# Changing a nanobody against a Brucella helix-turn-helix regulator

The starting design is a nanobody (VHH) that meets its target, a helix-turn-helix transcriptional regulator from Brucella, with all three CDRs and part of its framework. Every structure and outcome here comes from computation, and no affinity has been measured.

Target, possibly one domain of the protein: MAAKQARSSDRHSSKLYLHEWLKKKQLTAEGLAEKLNTSKSVVSKLANGRQQYTQDWLERISFVFNCDPVALLRDPDCESADEILKKLDKDARERALKVLKALT

Starting design: DVQLVESGGGLVQPGGSLRLSCAASGDTSSINLMGWYRQAPGKQRELVATITTKSVTNYADSVKGRFTISRDNAKNTVYLQMNSLRPEDTAVYYCNAWVISGDGDPAHYWGQGTLVTVSS

The two are predicted to dock like this:
């Protein structure tokens, strides 16, 4: 029964880039654990994938980092196409979108 | 179980102040973290501020410098001091308690909410 498989996180969750986010925010695992009122062990398990993250964990962690919960599932050092397009003026953005569409 | 009762909401002019209170009762020793969420009409609920049992705080960027969360351990009460209020702070404010057992599932307990209206 599909309803019996509704867990707090899916079975094939996206990678949580917690190590990378900690480095970007210059925060230790211990510092984050303090902000979350949990153990360094829990933070380490979340970072290593040994503990599945839940929506509650993503919400709490992203609140500490002042980012969207979804951003935690991307490498903070990799600039996305979305971010690149935002830097372009209107005419350049239109040209870039045409190129991107042509590649599909 | 944990019961949460909010108070202190009301109507205030822009630039004004309000202090929200959240009194916790029941099995309060199991509370790991408390906080305030808010939900404006037609918007998703958002986290505003949190405080741990060791008084470690965190805030949304939109309220930093204007809002202060604090706790009174003797009264099992958490406060949200809201200064320099703006129309965009208008929302129902919900108190939340987060209970995390060691290896158990986390549980959230919610108050009924208190309305804050900031209107010129």
């Amino acid at each position: 029964m599909a309803a019996k498989q509704a867990r707090s996180s899916d079975r094939h969750s996206s990678k949580l880039y917690l190590h990378e986010w900690l480095k970007k925010k210059q925060l230790t695992a211990e510092g984050l654990a303090e902000k979350l009122n949990t153990s360094k062990s829990v933070v380490s398990k979340l970072a290593n994938g040994r503990q599945q993250y839940t929506q509650d964990w993503l919400e709490r962690i992203s609140f500490v980092f002042n980012c969207d919960p979804v951003a935690l599932l991307r490498d903070p050092d990799c600039e996305s196409a979305d971010e690149i397009l935002k830097k372009l003026d209107k005419d350049a953005r239109e040209r870039a979108l045409k190129v991107l569409k042509a590649l599909t | 179980d944990v019961q949460l009762v909010e108070s202190g909401g009301g109507l205030v002019q822009p630039g004004g102040s309000l202090r929200l209170s959240c009194a916790a009762s029941g099995d309060t020793s199991s509370i790991n973290l408390m906080g305030w969420y808010r939900q404006a009409p037609g918007k998703q609920r958002e986290l505003v501020a949190t405080i741990t049992t060791k008084s470690v705080t965190n805030y949304a960027d939109s309220v930093k410098g204007r809002f202060t969360i604090s706790r009174d351990n003797a009264k099992n009460t958490v406060y949200l001091q809201m200064n320099s209020l703006r129309p965009e702070d208008t929302a129902v404010y919900y108190c939340n308690a987060w209970v995390i057992s060691g290896d158990g599932d986390p549980a959230h307990y919610w108050g009924q909410g208190t309305l804050v209206t900031v209107s010129s």

Residues are numbered sequentially along each chain, without an antibody numbering scheme.

CDR1 and CDR2 gather around the target's loop residue N37. Binder N32 and T53 hydrogen-bond to it and binder T52 packs against it, while binder V56 and T57 touch nearby target K35. On a target helix, F63 is surrounded by binder L47, T50, N58 and A60. In the framework, binder Y37 rests on target E59 and binder D61 on target N66. From CDR3, binder W98 lies against target W57 and R60, binder N96 hydrogen-bonds to that arginine, and binder H108 to target D56.

Each trial changes the running best, which is initially the starting design.

## Trial 1: N58K

As a result of N58K, much predicted affinity is lost. In CDR2, the asparagine packs against target F63 and hydrogen-bonds to its backbone. With lysine, the binder has no reliable placement. A long, charged side chain may be a poor neighbour for the aromatic ring, so N58 stays.

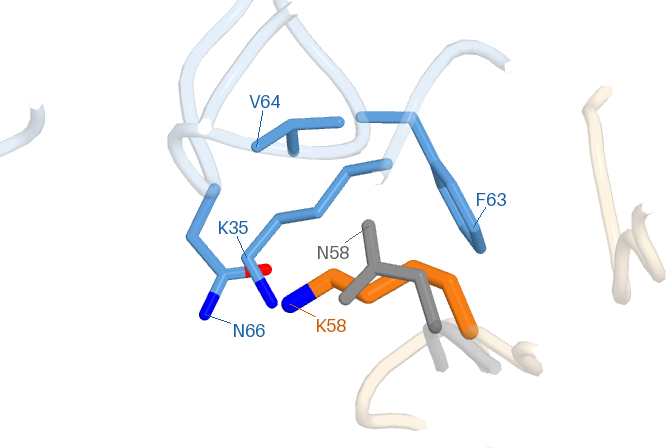
N58K near target K35, F63, V64 and N66, with the old side chain in gray, the new one in orange and target residues in blue. Each close-up shows one of several predicted models, with close polar atoms joined by dashes; the text follows the consensus of the predictions, so the two can differ.

## Trial 2: Y59L

The prediction marks Y59L as probably a neutral change. This CDR2 tyrosine only grazes target F63 and N66, and leucine just brushes F63. Elsewhere, binder P106 comes to rest on target D56. The position seems peripheral, and the change is not kept.

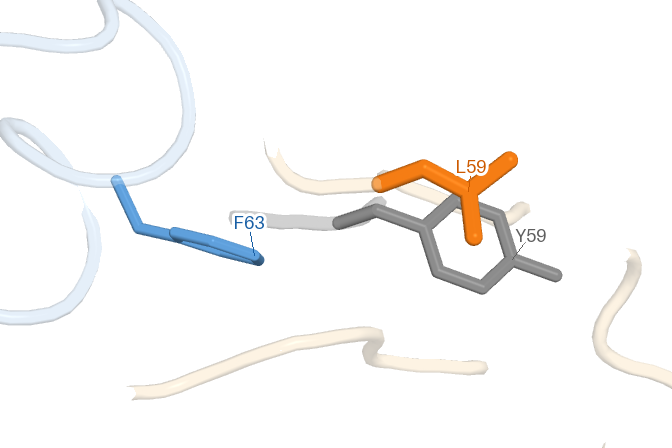
L59 and the original tyrosine beside target F63.

## Trial 3: L33Q

Incorporating L33Q is expected to leave affinity about the same. The CDR1 leucine lies at the fringe of target K35, L36 and R60. Glutamine forms a hydrogen bond to R60, and binder P106 again settles on target D56. These added contacts bring no clear benefit, and leucine remains.

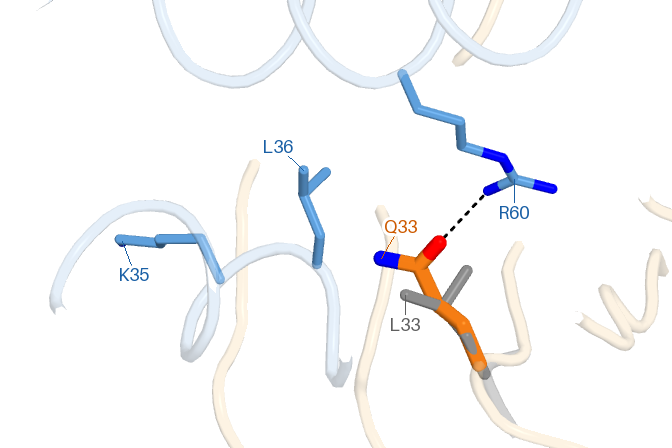
L33Q with target K35, L36 and R60.

## Trial 4: T53L

Carrying T53L, the binder is predicted to bind worse than the running best. The CDR2 threonine hydrogen-bonds to target N37, whereas the leucine variant has no dependable pose. Leucine both removes the hydroxyl and adds bulk, and this trial cannot separate the two effects. It is dropped.

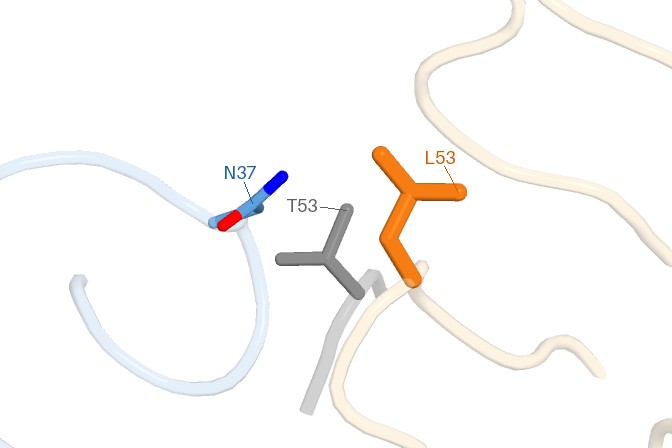
T53L next to target N37.

## Trial 5: N58I

There is reason to expect that N58I makes binding neither stronger nor weaker. Isoleucine gives up the hydrogen bond to the backbone of target F63 but packs on both F63 and V64. Binder P106 gains contact with target D56, while binder T57 loses its bond to target K35 and binder D61 leaves target N66. Hydrophobic packing may make up for these losses, but the running best is unchanged.

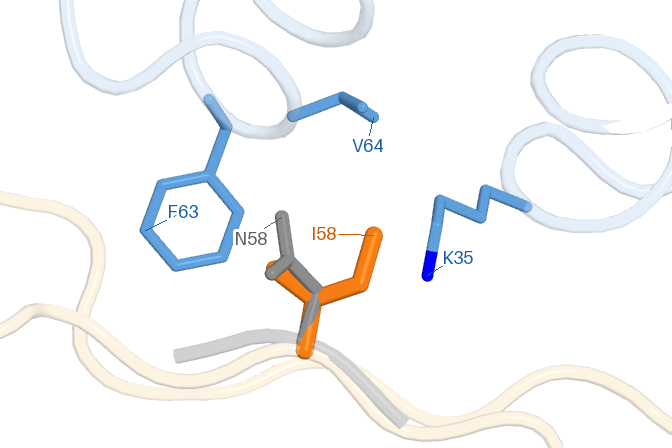
N58I among target K35, F63 and V64.

## Trial 6: N58W

With N58W, predicted affinity falls sharply. The asparagine's close fit against target F63 gives way to a complex that cannot be modelled with confidence. Since isoleucine is tolerated, the likely trouble is the size of the indole ring. Asparagine is retained.

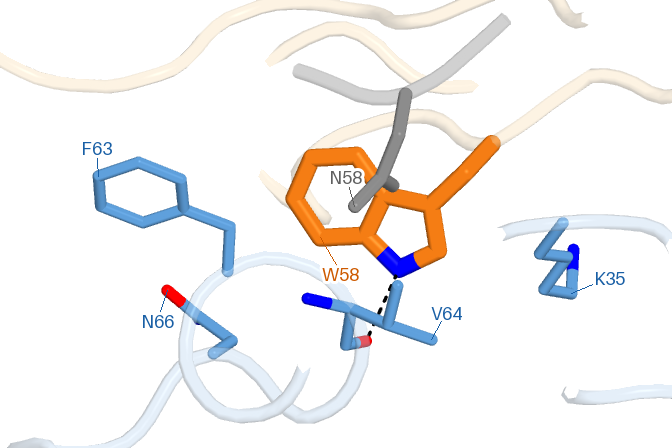
N58W with target K35, F63, V64 and N66.

## Trial 7: N32D

N32D probably makes a much worse binder, according to the prediction. This CDR1 asparagine packs on target N37 and hydrogen-bonds with it, using the backbone of each residue. Aspartate leaves the pose uncertain. It has nearly the same shape, so the added charge or the lost amide donor is the likely cause. The change is discarded.

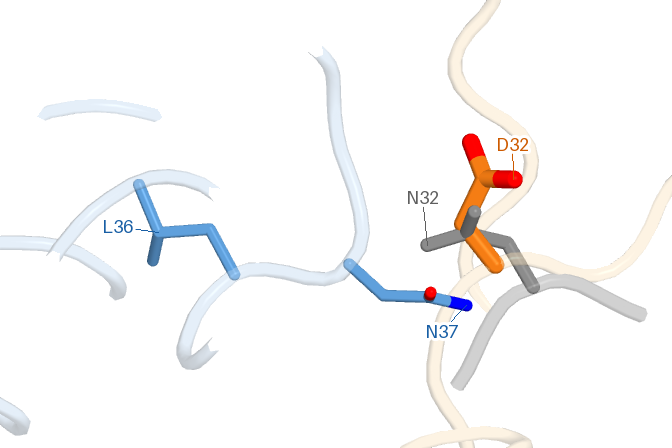
N32D beside target L36 and N37.

## Trial 8: T53I

Incorporating T53I is predicted to reduce affinity. Threonine's hydrogen bond to target N37 is no longer possible, and no convincing pose emerges. Isoleucine keeps threonine's branching yet fares like leucine, which suggests that larger hydrophobic side chains fit poorly here. T53 stays.

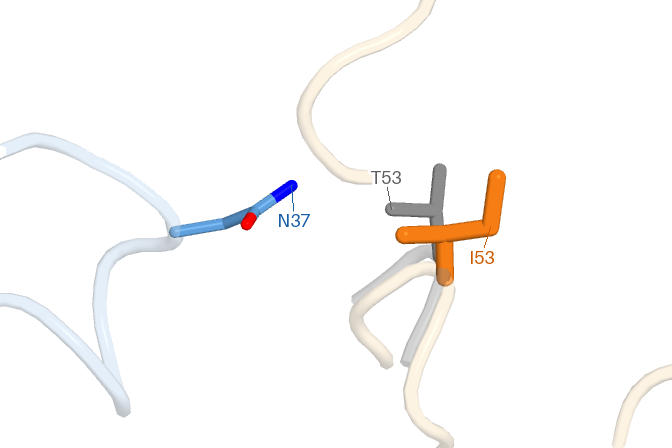
T53I and target N37.

## Trial 9: T52N

Carrying T52N, the binder is expected to bind more weakly than the running best. This CDR2 threonine packs against target N37, and with asparagine the placement becomes unreliable. The slightly larger, more polar amide may not reproduce that compact contact, and it is not adopted.

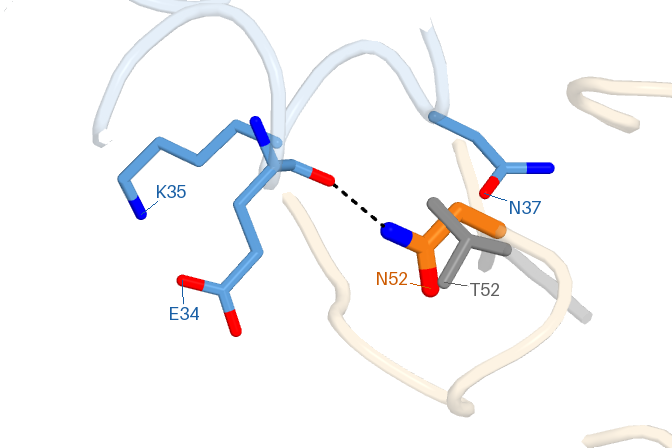
T52N near target E34, K35 and N37.

## Trial 10: H108D

There is reason to expect that H108D makes binding far weaker. The CDR3 histidine hydrogen-bonds to target D56, while the aspartate variant finds no trustworthy pose. Facing one carboxylate with another plausibly replaces a hydrogen bond with repulsion, even with target R60 nearby. Histidine remains.

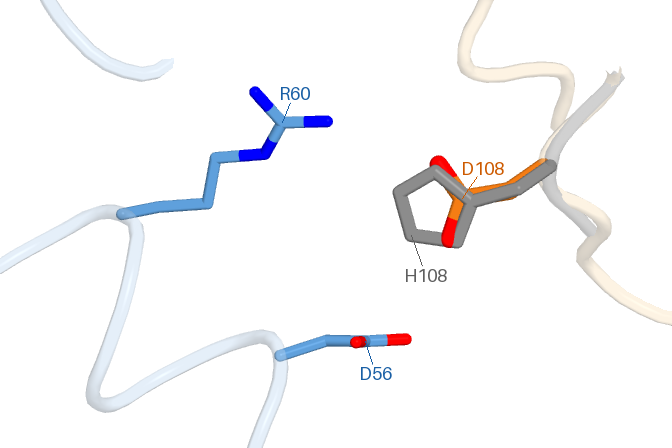
H108D, laid onto the earlier design's pose, with target D56 and R60.

## Trial 11: L33S

As a result of L33S, predicted affinity is gained. Where leucine only skims target K35, L36 and R60, serine hydrogen-bonds to R60. Glutamine makes such a bond too without benefit, so the bond alone does not explain the result. A short side chain may fit more easily, or give up less freedom in reaching the arginine. The L33S design becomes the running best.

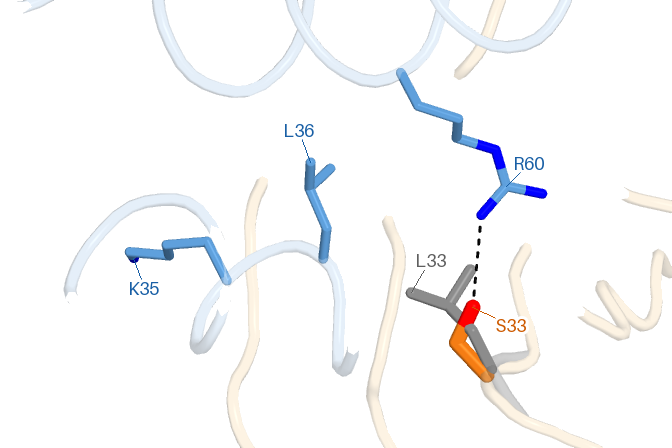
L33S with target K35, L36 and R60.

## Trial 12: T52E

The prediction labels T52E as probably a much worse binder. Threonine's packing on target N37 is replaced by no well-defined arrangement. As with asparagine, a larger polar group seems unwelcome, and a negative charge near target E34 could add to the penalty. The change is set aside.

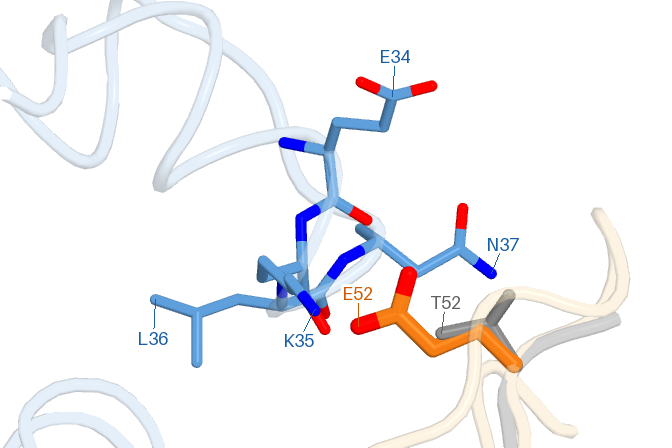
T52E, laid onto the earlier design's pose, with target E34, K35, L36 and N37.

## Trial 13: S29F

Incorporating S29F is not expected to alter affinity appreciably. Neither serine nor phenylalanine at this CDR1 position keeps a steady contact with the target. The ring apparently has nothing there to pack against, and serine is kept.

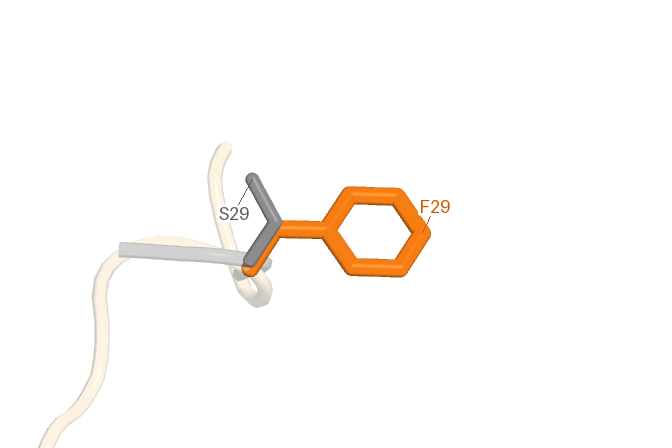
S29F, with no target residue close enough to be drawn.

## Trial 14: T50Q

Carrying T50Q, the binder is predicted to bind far worse than the running best. The CDR2 threonine is part of the cluster around target F63, and glutamine leaves the complex poorly defined. A longer polar side chain may crowd the ring. T50 is retained.

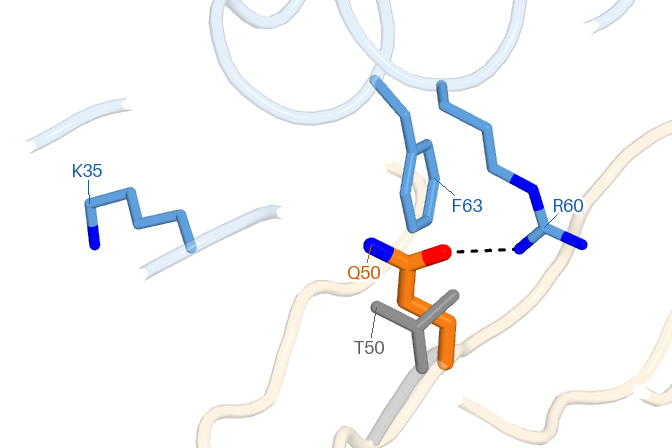
T50Q among target K35, R60 and F63.

## Trial 15: H108N

There is reason to expect that H108N makes binding stronger. In the running best, histidine packs on target D56 and hydrogen-bonds to it. Asparagine bonds to both D56 and target R60. Binder W98 also gains a hydrogen bond to D56, while binder N32 loses its packing on target N37.

An amide can donate to a carboxylate and accept from an arginine. Aspartate has a similar shape but is charged and cannot donate, which may explain its opposite outcome. H108N joins L33S in the running best.

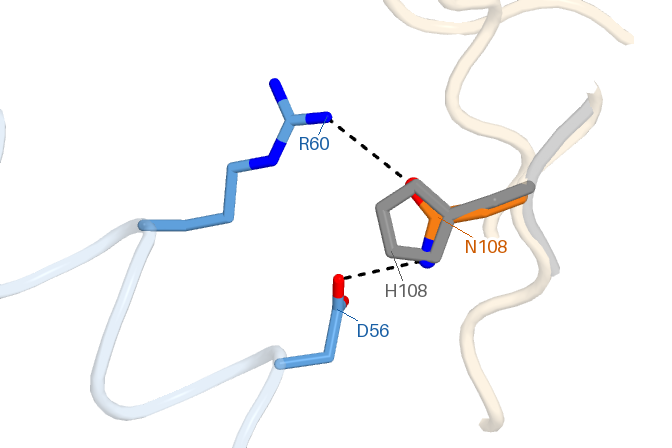
H108N with target D56 and R60.

## Trial 16: N58D

N58D brings a large loss of predicted affinity. Asparagine bonds to the backbone of target F63 and packs on that residue, but aspartate yields no reliable pose. Isoleucine manages without the bond, so the likelier problem is a charge beside target F63 and V64, as with lysine. The change is not kept.

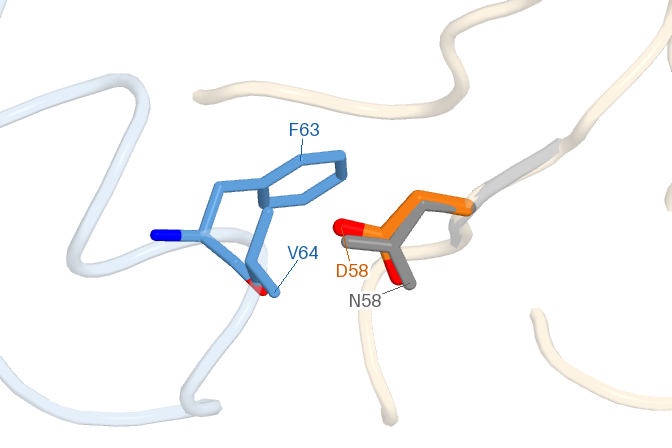
N58D, laid onto the earlier design's pose, beside target F63 and V64.

## Trial 17: I100V

I100V is computed to be probably a neutral change. In the running best, this CDR3 isoleucine packs on target W57, and valine does the same. The extra carbon seems to contribute little, and isoleucine stays.

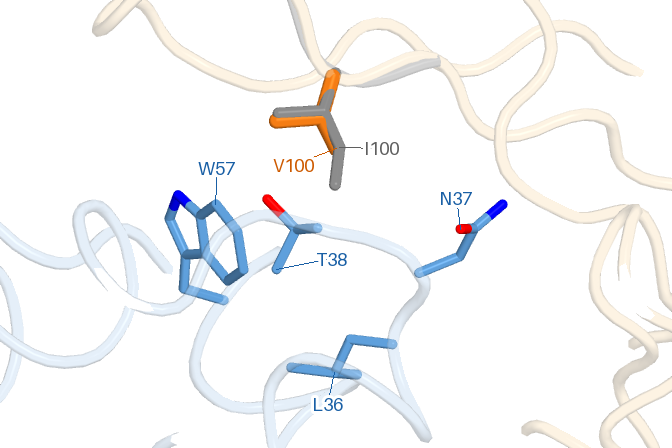
I100V with target L36, N37, T38 and W57.

## Trial 18: T53P

Incorporating T53P is predicted to leave affinity roughly unchanged. Proline loses the hydrogen bond to target N37 and makes only glancing contact with it. Elsewhere, the backbone of binder G104 loses its bond to target Q51. Threonine's bond thus appears dispensable, which points to bulk as the problem with leucine and isoleucine. The change is not carried forward.

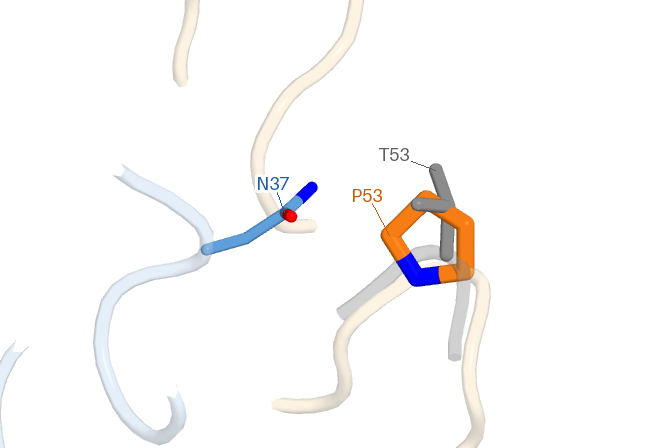
T53P beside target N37.

## Trial 19: N96S

Carrying N96S, the binder is expected to bind far worse than the running best. The CDR3 asparagine hydrogen-bonds to target R60, whereas serine makes no lasting target contact. The bonds from binder W98 to target D56 and from binder G104 to target Q51 also disappear. Serine is probably too short to reach the arginine, and the rest of the loop may loosen as a result. N96 stays.

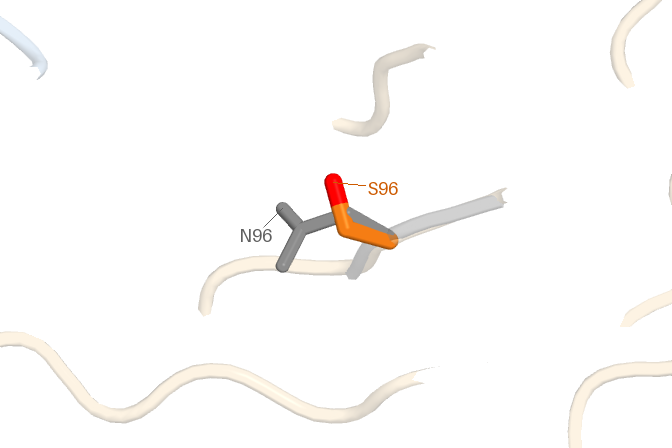
N96S, with the old binder laid onto the new pose and no target residue close enough to be drawn.

## The final design

The best design overall carries L33S and H108N. It is predicted to bind far better than the start, and its modelled interface is moderately confident.

Final sequence: DVQLVESGGGLVQPGGSLRLSCAASGDTSSINSMGWYRQAPGKQRELVATITTKSVTNYADSVKGRFTISRDNAKNTVYLQMNSLRPEDTAVYYCNAWVISGDGDPANYWGQGTLVTVSS

Target R60 hydrogen-bonds with binder Y37, N96 and N108, although the bond from binder S33 is not among the final model's main contacts. Binder W98, I100 and P106 pack on target W57.

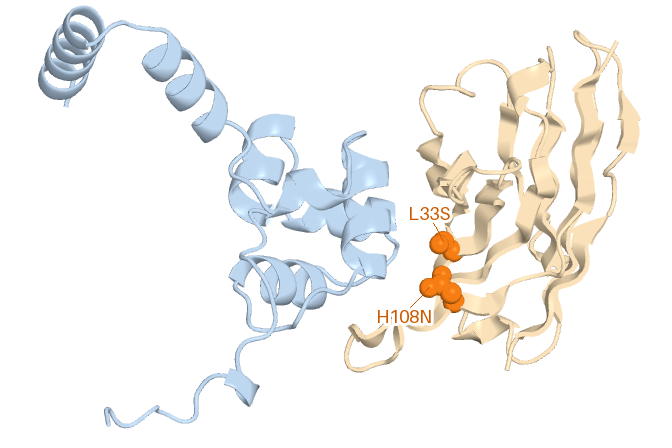
The whole final complex, with the target in pale blue, the binder in pale orange and the side chains changed by L33S and H108N as orange spheres.

## What this target wants from a binder

At target D56 and R60, the predictions favor neutral polar side chains of the right length: asparagine at binder positions 96 and 108, and serine at 33. They disfavor an acid at 108 or shortening 96 to serine. Binder W98 packs across this patch, though it is never varied.

Around target F63, they favor modest, uncharged residues: threonine at binder position 50 and asparagine or isoleucine at 58. Glutamine at 50, and either charge or a large ring at 58, are predicted to be costly.

At target N37, they favor asparagine at binder position 32, threonine at 52, and compact threonine or proline at 53. Acids at 32 or 52 and larger side chains at 52 or 53 all lower predicted affinity. The changes tried at binder positions 29, 59 and 100 make little computed difference.